The target is a RidA family protein from an unclassified Streptomyces. The site lies along one face of a helix, polar at one end and largely hydrophobic further along, and extends onto the neighbouring loops.

Target sequence: MTEKITRINPDQLHHTPGYHHVTVVEAGRTAHLAGQCPLDRNGDLVGPGSFEEQTDQVVANASVALAAVSAQPHHVVRSVIYVRSDDRDVLGATWDRLTNSAIGPAFTTASTLLGVTQLGFSGQLVELDLTVALPD

Starting minibinder, 92 residues: QRVSVELGGKTYSPEDSYAAILDLPPVDAGRRAVELSRAFGDPSLNGFYARVLQVVLPDEDLRRAAEVIREQAKDQPESFRRFLERLLARLQ

Predicted structure:
Amino acid sequence: MTEKITRINPDQLHHTPGYHHVTVVEAGRTAHLAGQCPLDRNGDLVGPGSFEEQTDQVVANASVALAAVSAQPHHVVRSVIYVRSDDRDVLGATWDRLTNSAIGPAFTTASTLLGVTQLGFSGQLVELDLTVALPD
Amino acid sequence: QRVSVELGGKTYSPEDSYAAILDLPPVDAGRRAVELSRAFGDPSLNGFYARVLQVVLPDEDLRRAAEVIREQAKDQPESFRRFLERLLARLQ
Repeated sequence: MTEKITRINPDQLHHTPGYHHVTVVEAGRTAHLAGQCPLDRNGDLVGPGSFEEQTDQVVANASVALAAVSAQPHHVVRSVIYVRSDDRDVLGATWDRLTNSAIGPAFTTASTLLGVTQLGFSGQLVELDLTVALPD
Repeated sequence: QRVSVELGGKTYSPEDSYAAILDLPPVDAGRRAVELSRAFGDPSLNGFYARVLQVVLPDEDLRRAAEVIREQAKDQPESFRRFLERLLARLQ
């Protein structure tokens, strides 16, 4: 049984802060997670005004979503991180917090970090979009 | 790079340890969260587990789990204590 997930950093591309330039996934089932937002069970925003608290809540919500499909963070094959900020230091701090979190292995895959002007929920500062190659 | 721990005959890493609290009654879930955070030597995991429980538990169950975490988590950072007090205040 082929396991499937191969992460590649070609020597010709720049050194990364933990992600891989290329993630190759063998055929199998894929789960596409909805963007994970920093809301509690009741849909209320957690951590208004705080990038750190909202990042922590998104990490927790992503963990719950991964558990729903019996996946672990290292099964993530694509991550996109949205941060409502035009400040590069805020983006970098959010990346660092994610990579040091309980789901840190999710960010060793092909990853994209973006500053955006707005996100979908009132007061929302962080959103996490994950794609998962499901274990068989 | 993370250390694995063994509890109840199962081995956990920090990234899959939340599974150890999801199927437990609320008081036991709170107790296990503190136990895991202590076993990993990482007090910040109390915050992670409390936030997971905030998503998966209804308010009454969450209050019971959070009260256990507050009572049993020693040497917690001030930011975690504030989060937990705010959470418990909202649940009254």

Every structure and binding outcome here was computed, and none was measured.

At the start, the binder's helix 3 laid F48, V52, V55 and V56 over the target's V59, A60, S63 and V64. Binder R51 met target D56 and Q57 at the polar end, and binder Y18 covered target S63 and A67 at the other. Each set of binder mutations was made on the working design, the best so far, and compared with it.

## Design 1: L22M

The L22M change left the binder's predicted affinity about the same. Leucine in this loop had only grazed target A67. The longer methionine settled against it without evident benefit, and was not kept.

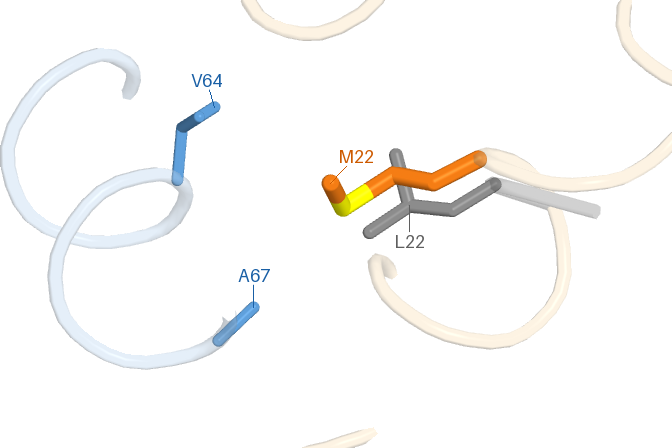
L22M beside target V64 and A67, with the old side chain gray, the new one orange and target residues blue. Each close-up shows one of several predicted models, with close polar atoms joined by dashes; some don't hold up in repeat predictions, and the text doesn't count them.

## Design 2: R2E, P14L, R51L, V56A

The predicted effect of R2E, P14L, R51L and V56A on binding was severely detrimental, and no reliable pose emerged. Loop residues R2 and P14 had made little or no contact, whereas R51 had hydrogen-bonded to target Q57 and V56 had rested on target V64. Leucine lacks a polar group and alanine covers less surface, so either could have contributed. The set was dropped.

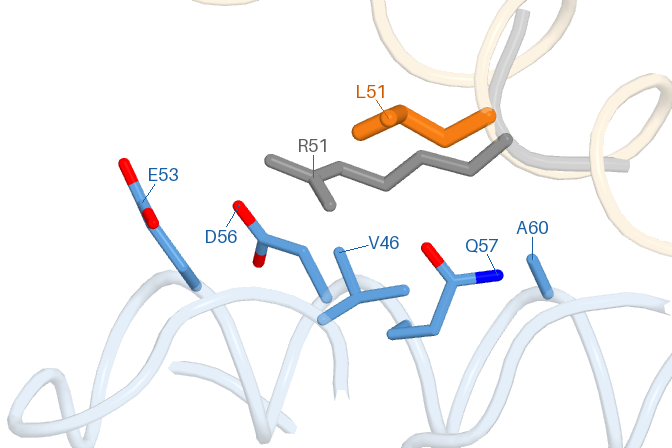
R51L laid onto the earlier pose, near target E53, D56 and Q57.

## Design 3: R2E, A39G, Q54M, A66L

Bearing R2E, A39G, Q54M and A66L, the binder was predicted to bind more strongly. Only position 54, in helix 3, touched the target. Glutamine had contacted target D40 and hydrogen-bonded to Q57; methionine lay against target V46 and made a backbone-to-backbone hydrogen bond with R41. Binder E15 gained a hydrogen bond to target H74, while binder V55 traded its backbone bond to target R41 for contact with N61.

Methionine plausibly suited the nonpolar valine, but it was not tested alone. All four mutations entered the working design.

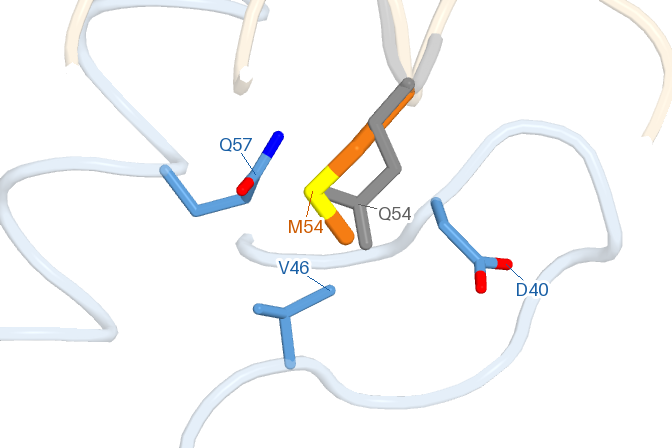
Q54M among target D40, V46 and Q57.

## Design 4: Y18N, R51S, V52Y, P58Q

Y18N, R51S, V52Y and P58Q appeared highly detrimental to modelled binding, leaving the binder's placement uncertain. The original residues had contacted target S63 and A67, D56 and Q57, A60, and R41, respectively. Asparagine and serine were probably too short for those roles, and tyrosine may have crowded target A60. None was kept.

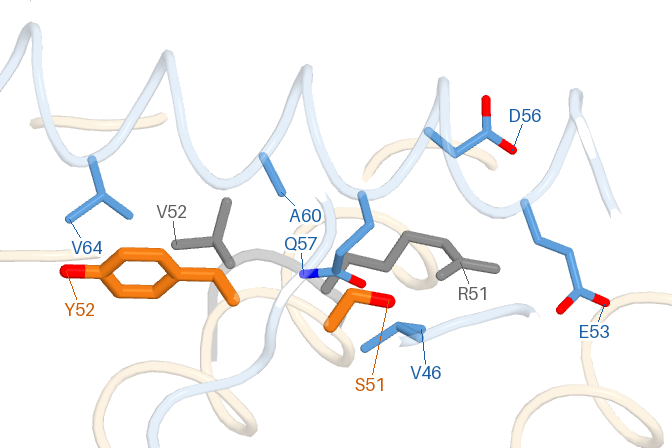
R51S and V52Y superimposed on the earlier pose, with target D56, Q57, A60 and V64.

## Design 5: F48Y, V55E, P58Q, D59S

With F48Y, V55E, P58Q and D59S, the predicted grip was far worse, and no dependable complex formed. F48 had nestled among target V59, A60, S63 and A102, and V55 against target N61 and V64. Burying a hydroxyl or a charge there was probably costly. The set, which was discarded, also put at risk P58's contact with target R41 and D59's hydrogen bond to target N42.

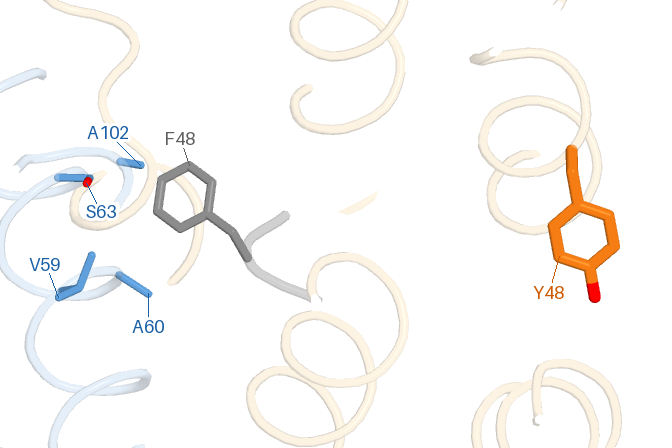
F48Y laid onto the earlier pose, among target V59, A60, S63 and A102.

## Design 6: E15Q, R51K

The E15Q and R51K changes decreased predicted affinity. Lysine preserved the packing on target D56 and Q57 and the backbone bond to Q57, but lost arginine's side-chain hydrogen bond. In the loop, Q15 lost the bond to target H74 and lay against P73 and P105. Binder Y18 also switched its hydrogen bond from the backbone of target A71 to that of S63. Either lost bond could have mattered, and neither mutation was kept.

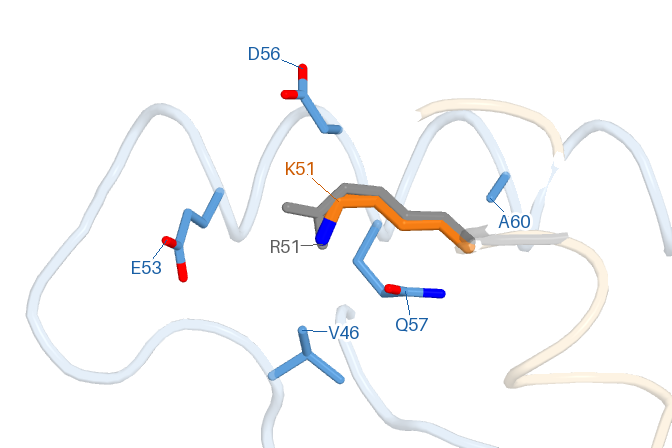
R51K near target E53, D56 and Q57.

## Design 7: P14K, A19I

The computed effect of P14K and A19I on binding was favorable. Neither position had made steady contact; afterwards the loop lysine just brushed target A102, and I19 in helix 1 still had no steady partner. Binder Y18 moved its hydrogen bond from the backbone of target A71 to that of S63, and binder D16 eased away from target Q72. These shifts did not clearly explain the gain. Both mutations were carried forward.

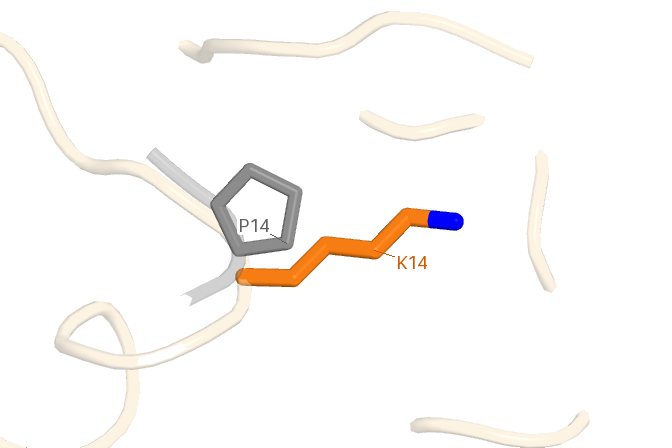
P14K, with no target residue near enough to draw.

## Design 8: E15D, D16L, V56I, L57F

Bearing E15D, D16L, V56I and L57F, the binder bound with about the same predicted strength. The shorter D15 gave up target Q72 and P73, while its loop neighbour L16 took up Q72. I56 stayed on target V64 but lost the backbone bond to R41, which position 57 still only skimmed. Binder V55 added contact with target A60. Gains and losses may have cancelled, and the working design stood.

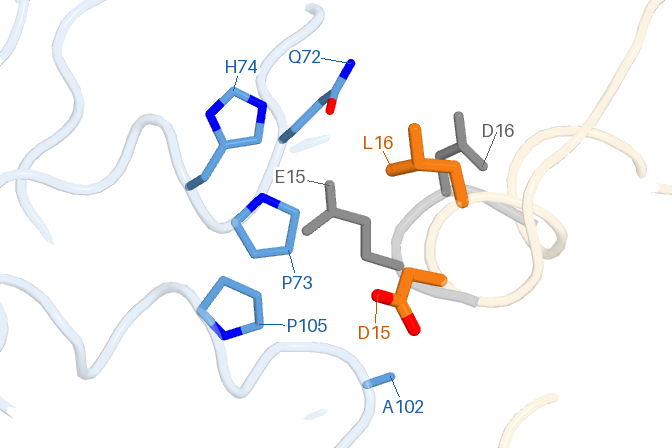
E15D and D16L near target Q72, P73, H74 and A102.

## Design 9: Y18H, R51Y, P58M, F83I

Y18H, R51Y, P58M and F83I appeared very harmful to predicted binding, and gave no trustworthy pose. Histidine may have fallen short of the target S63 backbone that Y18 had bonded to, and tyrosine was unlikely to reproduce R51's bond to target Q57. P58 had leaned on target R41, while F83 in helix 5 had no steady contact. All four were discarded.

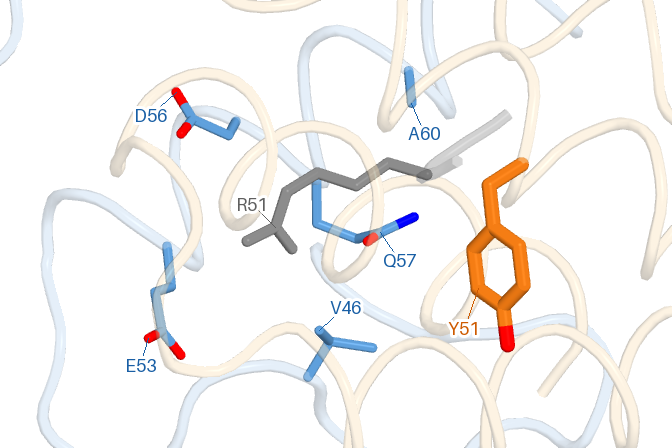
R51Y placed on the earlier pose, beside target D56, Q57 and A60.

## Design 10: V52A

With V52A, the binder was predicted to grip the target worse. Valine in helix 3 had sat against target A60, whereas alanine hardly reached A60 or V64. Because the target's alanine is so small, the binder probably had to supply the bulk to close the gap. Valine was retained.

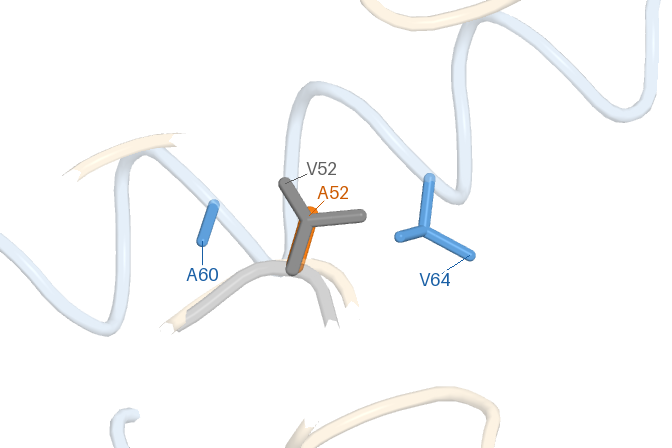
V52A opposite target A60 and V64.

## Design 11: R51F, V56A

The R51F and V56A changes in helix 3 sharply decreased predicted affinity, and the binder could not be placed reliably. Phenylalanine offered neither a side-chain hydrogen bond for target Q57 nor a positive charge beside D56, and alanine presumably covered less of target V64. Their shares of the loss could not be separated, and both were dropped.

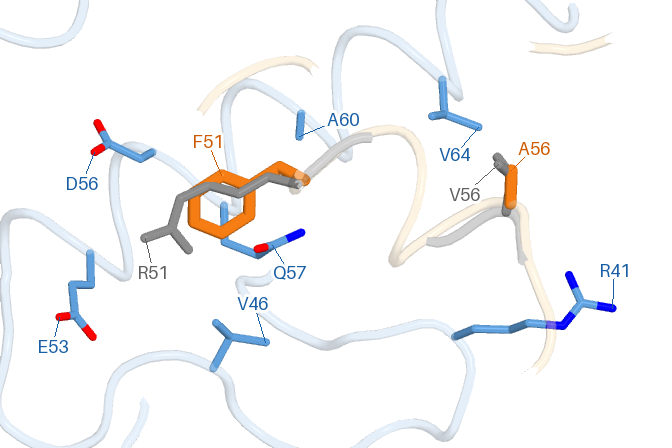
R51F and V56A laid onto the earlier pose, with target R41, D56, Q57 and V64.

## Design 12: E15L, Y18A, P58I, D59E

The modelled effect of E15L, Y18A, P58I and D59E on binding was strongly detrimental, with no credible pose. E15 and Y18 had covered target Q72, P73, S63 and A67, while P58 and D59, at the entry to helix 4, had held target R41 and N42. Losing the aromatic ring was one plausible cause, but both patches changed at once. The working design was unchanged.

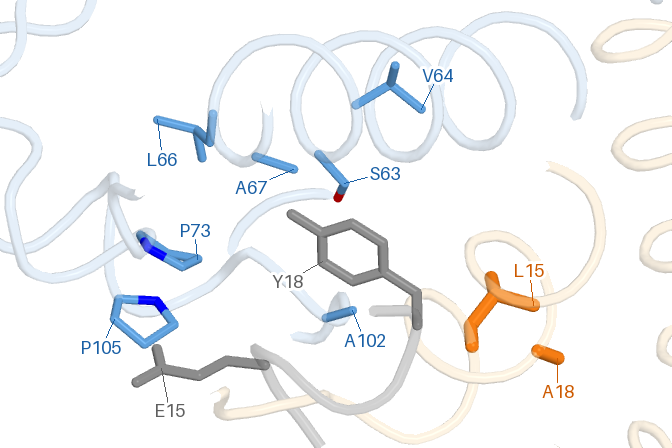
Y18A and E15L superimposed on the earlier pose, near target S63, A67 and P73.

## Design 13: R51P

Bearing R51P alone, the binder was predicted to bind far less strongly, and its position was unresolved. Arginine had bonded to target Q57 through both side chain and backbone. Proline removes the polar side chain and tends to distort helices, so damage to helix 3 may have added to the lost contacts. Arginine stayed.

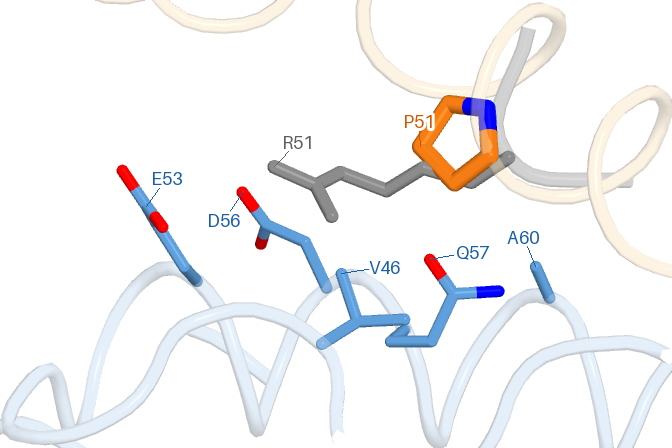
R51P placed on the earlier pose, facing target D56, Q57 and A60.

## Design 14: F48L, R51F

F48L and R51F appeared severely detrimental to computed binding, and yielded no convincing complex. Leucine probably filled less of the surface around target V59, A60 and A102 than the ring of F48 had, while F51 could not offer target Q57 a side-chain hydrogen bond. The pair was rejected without revealing whether F48L alone was tolerable.

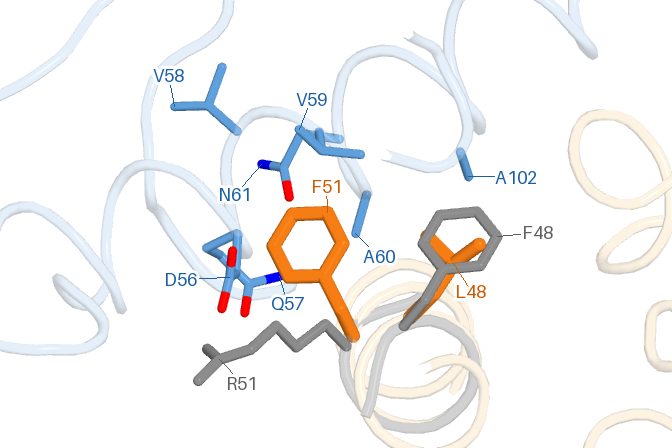
R51F and F48L laid onto the earlier pose, with target D56, Q57, V59, A60 and A102.

## Design 15: E15I, Y18K, F48T, L57F

With E15I, Y18K, F48T and L57F, the expected grip was far worse, and no pose could be trusted. Two aromatic rings that had flanked target S63 gave way to a flexible, charged lysine and a small threonine, probably poor covers for this shallow surface. E15 had contacted target Q72 and P73, and L57 had only grazed target R41. Nothing was carried forward.

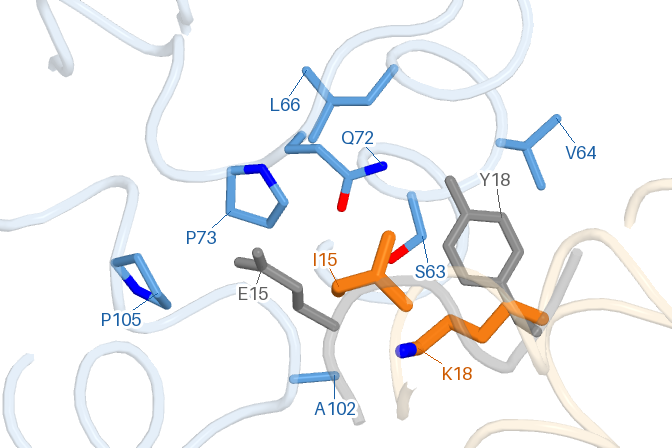
E15I and Y18K near target S63, L66, Q72 and P73.

## Design 16: L84V

Within the binder, the L84V change increased predicted affinity. Neither leucine nor valine at this helix 5 position made steady contact with the target, so the contacts did not explain the result. An adjustment of the binder's own packing was one possibility. L84V joined the working design.

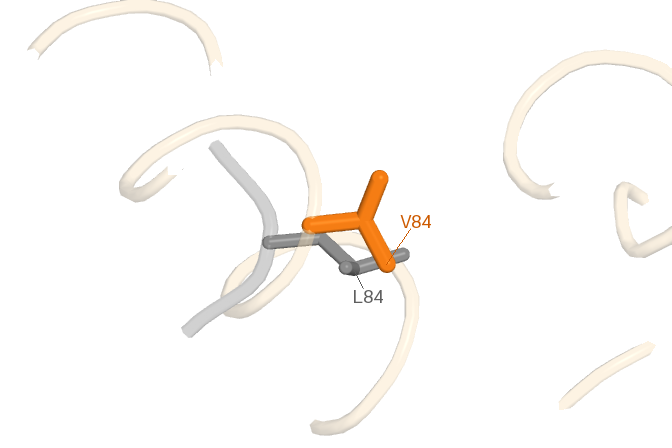
L84V, with no target residue close enough to show.

## Design 17: V52A

The predicted effect of V52A, now alongside V84, was strongly detrimental to binding. Packing on target A60 again dwindled to marginal contact with A60 and V64, and a new hydrogen bond from binder E15 to the backbone of target H74 did not compensate. The penalty exceeded that in design 10, for reasons the contacts did not show. Valine again stayed.

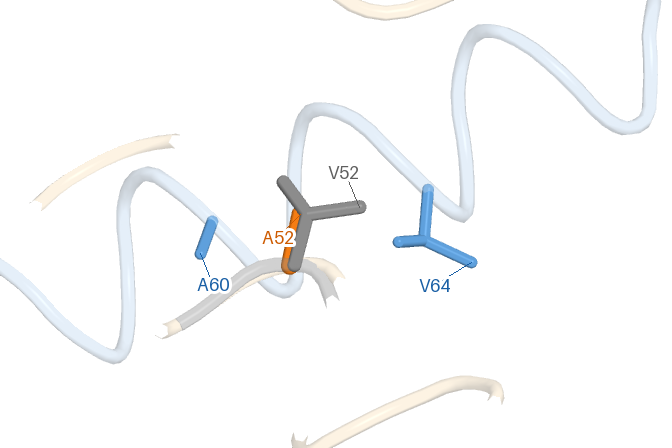
V52A beside target A60 and V64.

## Design 18: P25D, V68S

Bearing P25D and V68S, the binder was expected to bind less strongly. Neither position had steady target contact before or after. Losing a rigid loop proline or making helix 4 more polar might have unsettled the fold, though the contacts gave no evidence either way. Both were dropped.

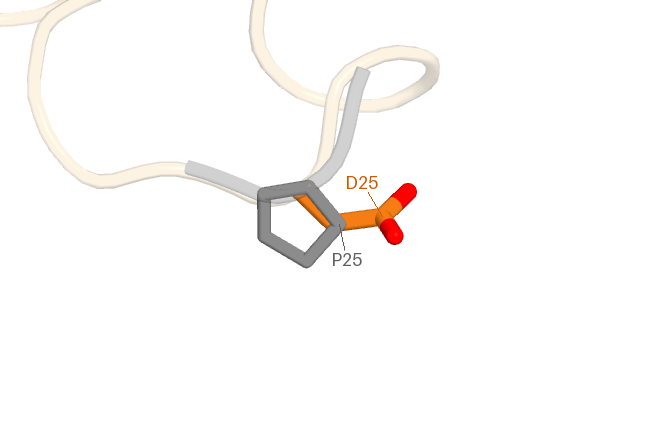
P25D, with no target residue within drawing distance.

## Design 19: Y18F, P58V

With Y18F and P58V, the modelled grip was far worse. Phenylalanine still covered target S63 and A67 but lacked the hydroxyl that had bonded to the S63 backbone. V58 still touched target R41, yet binder V56 and D59 lost their hydrogen bonds to target R41 and N42. Proline may have held that loop in shape, although the missing hydroxyl could equally have caused the decline. Neither mutation was kept.

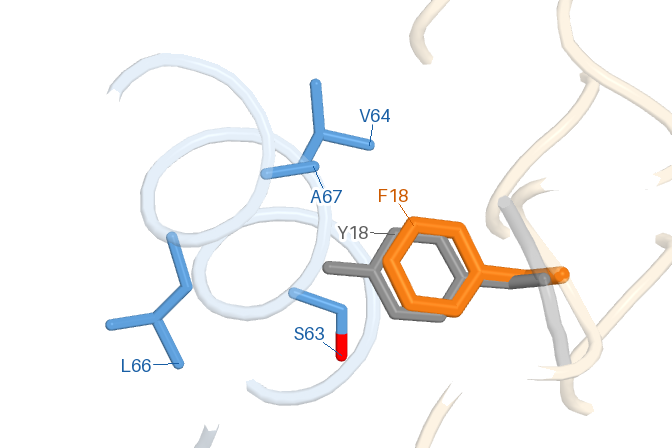
Y18F beside target S63, V64, L66 and A67.

## What the predictions favored

The best design overall was design 16, which carried R2E, P14K, A19I, A39G, Q54M, A66L and L84V. It was predicted to bind far better than the start, with a confidently modelled interface.

Final sequence: QEVSVELGGKTYSKEDSYIAILDLPPVDAGRRAVELSRGFGDPSLNGFYARVLMVVLPDEDLRRALEVIREQAKDQPESFRRFVERLLARLQ

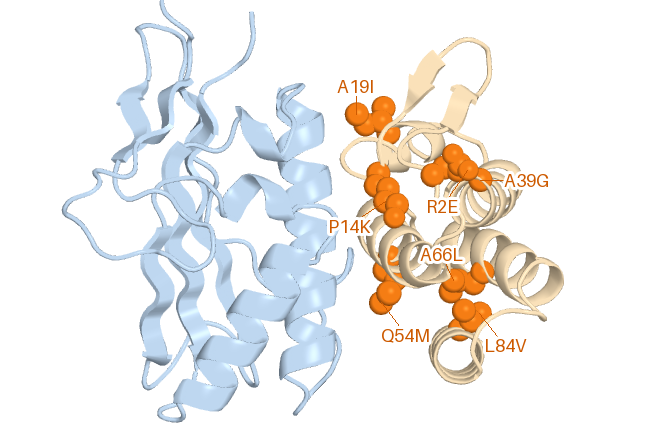
The final complex, with the target pale blue, the binder pale orange and side chains that differ from the start as orange spheres.

The predictions favored a hydrophobic face on binder helix 3: phenylalanine at 48 over target V59, A60 and A102, valine at 52 against target A60, and valines at 55 and 56 on target V64. Methionine at 54 reached target V46 as part of an improved set, and isoleucine at 56 was tolerated in a neutral one.

Around that face, they favored well-placed polar groups: arginine at 51 for target Q57, tyrosine at 18 for the backbone of target S63, and aspartate at 59 for target N42, with proline at 58 resting on target R41. Binder R86 formed a salt bridge with target E53, but was never varied.

The clearest changes to avoid were alanine at 52 and proline at 51, each tested alone. Every design that replaced binder Y18, F48, R51 or P58 also lost predicted affinity, although combined mutations obscured the individual costs. Positions without target contact shifted the predictions in both directions, so the scaffold behind the interface deserved care as well.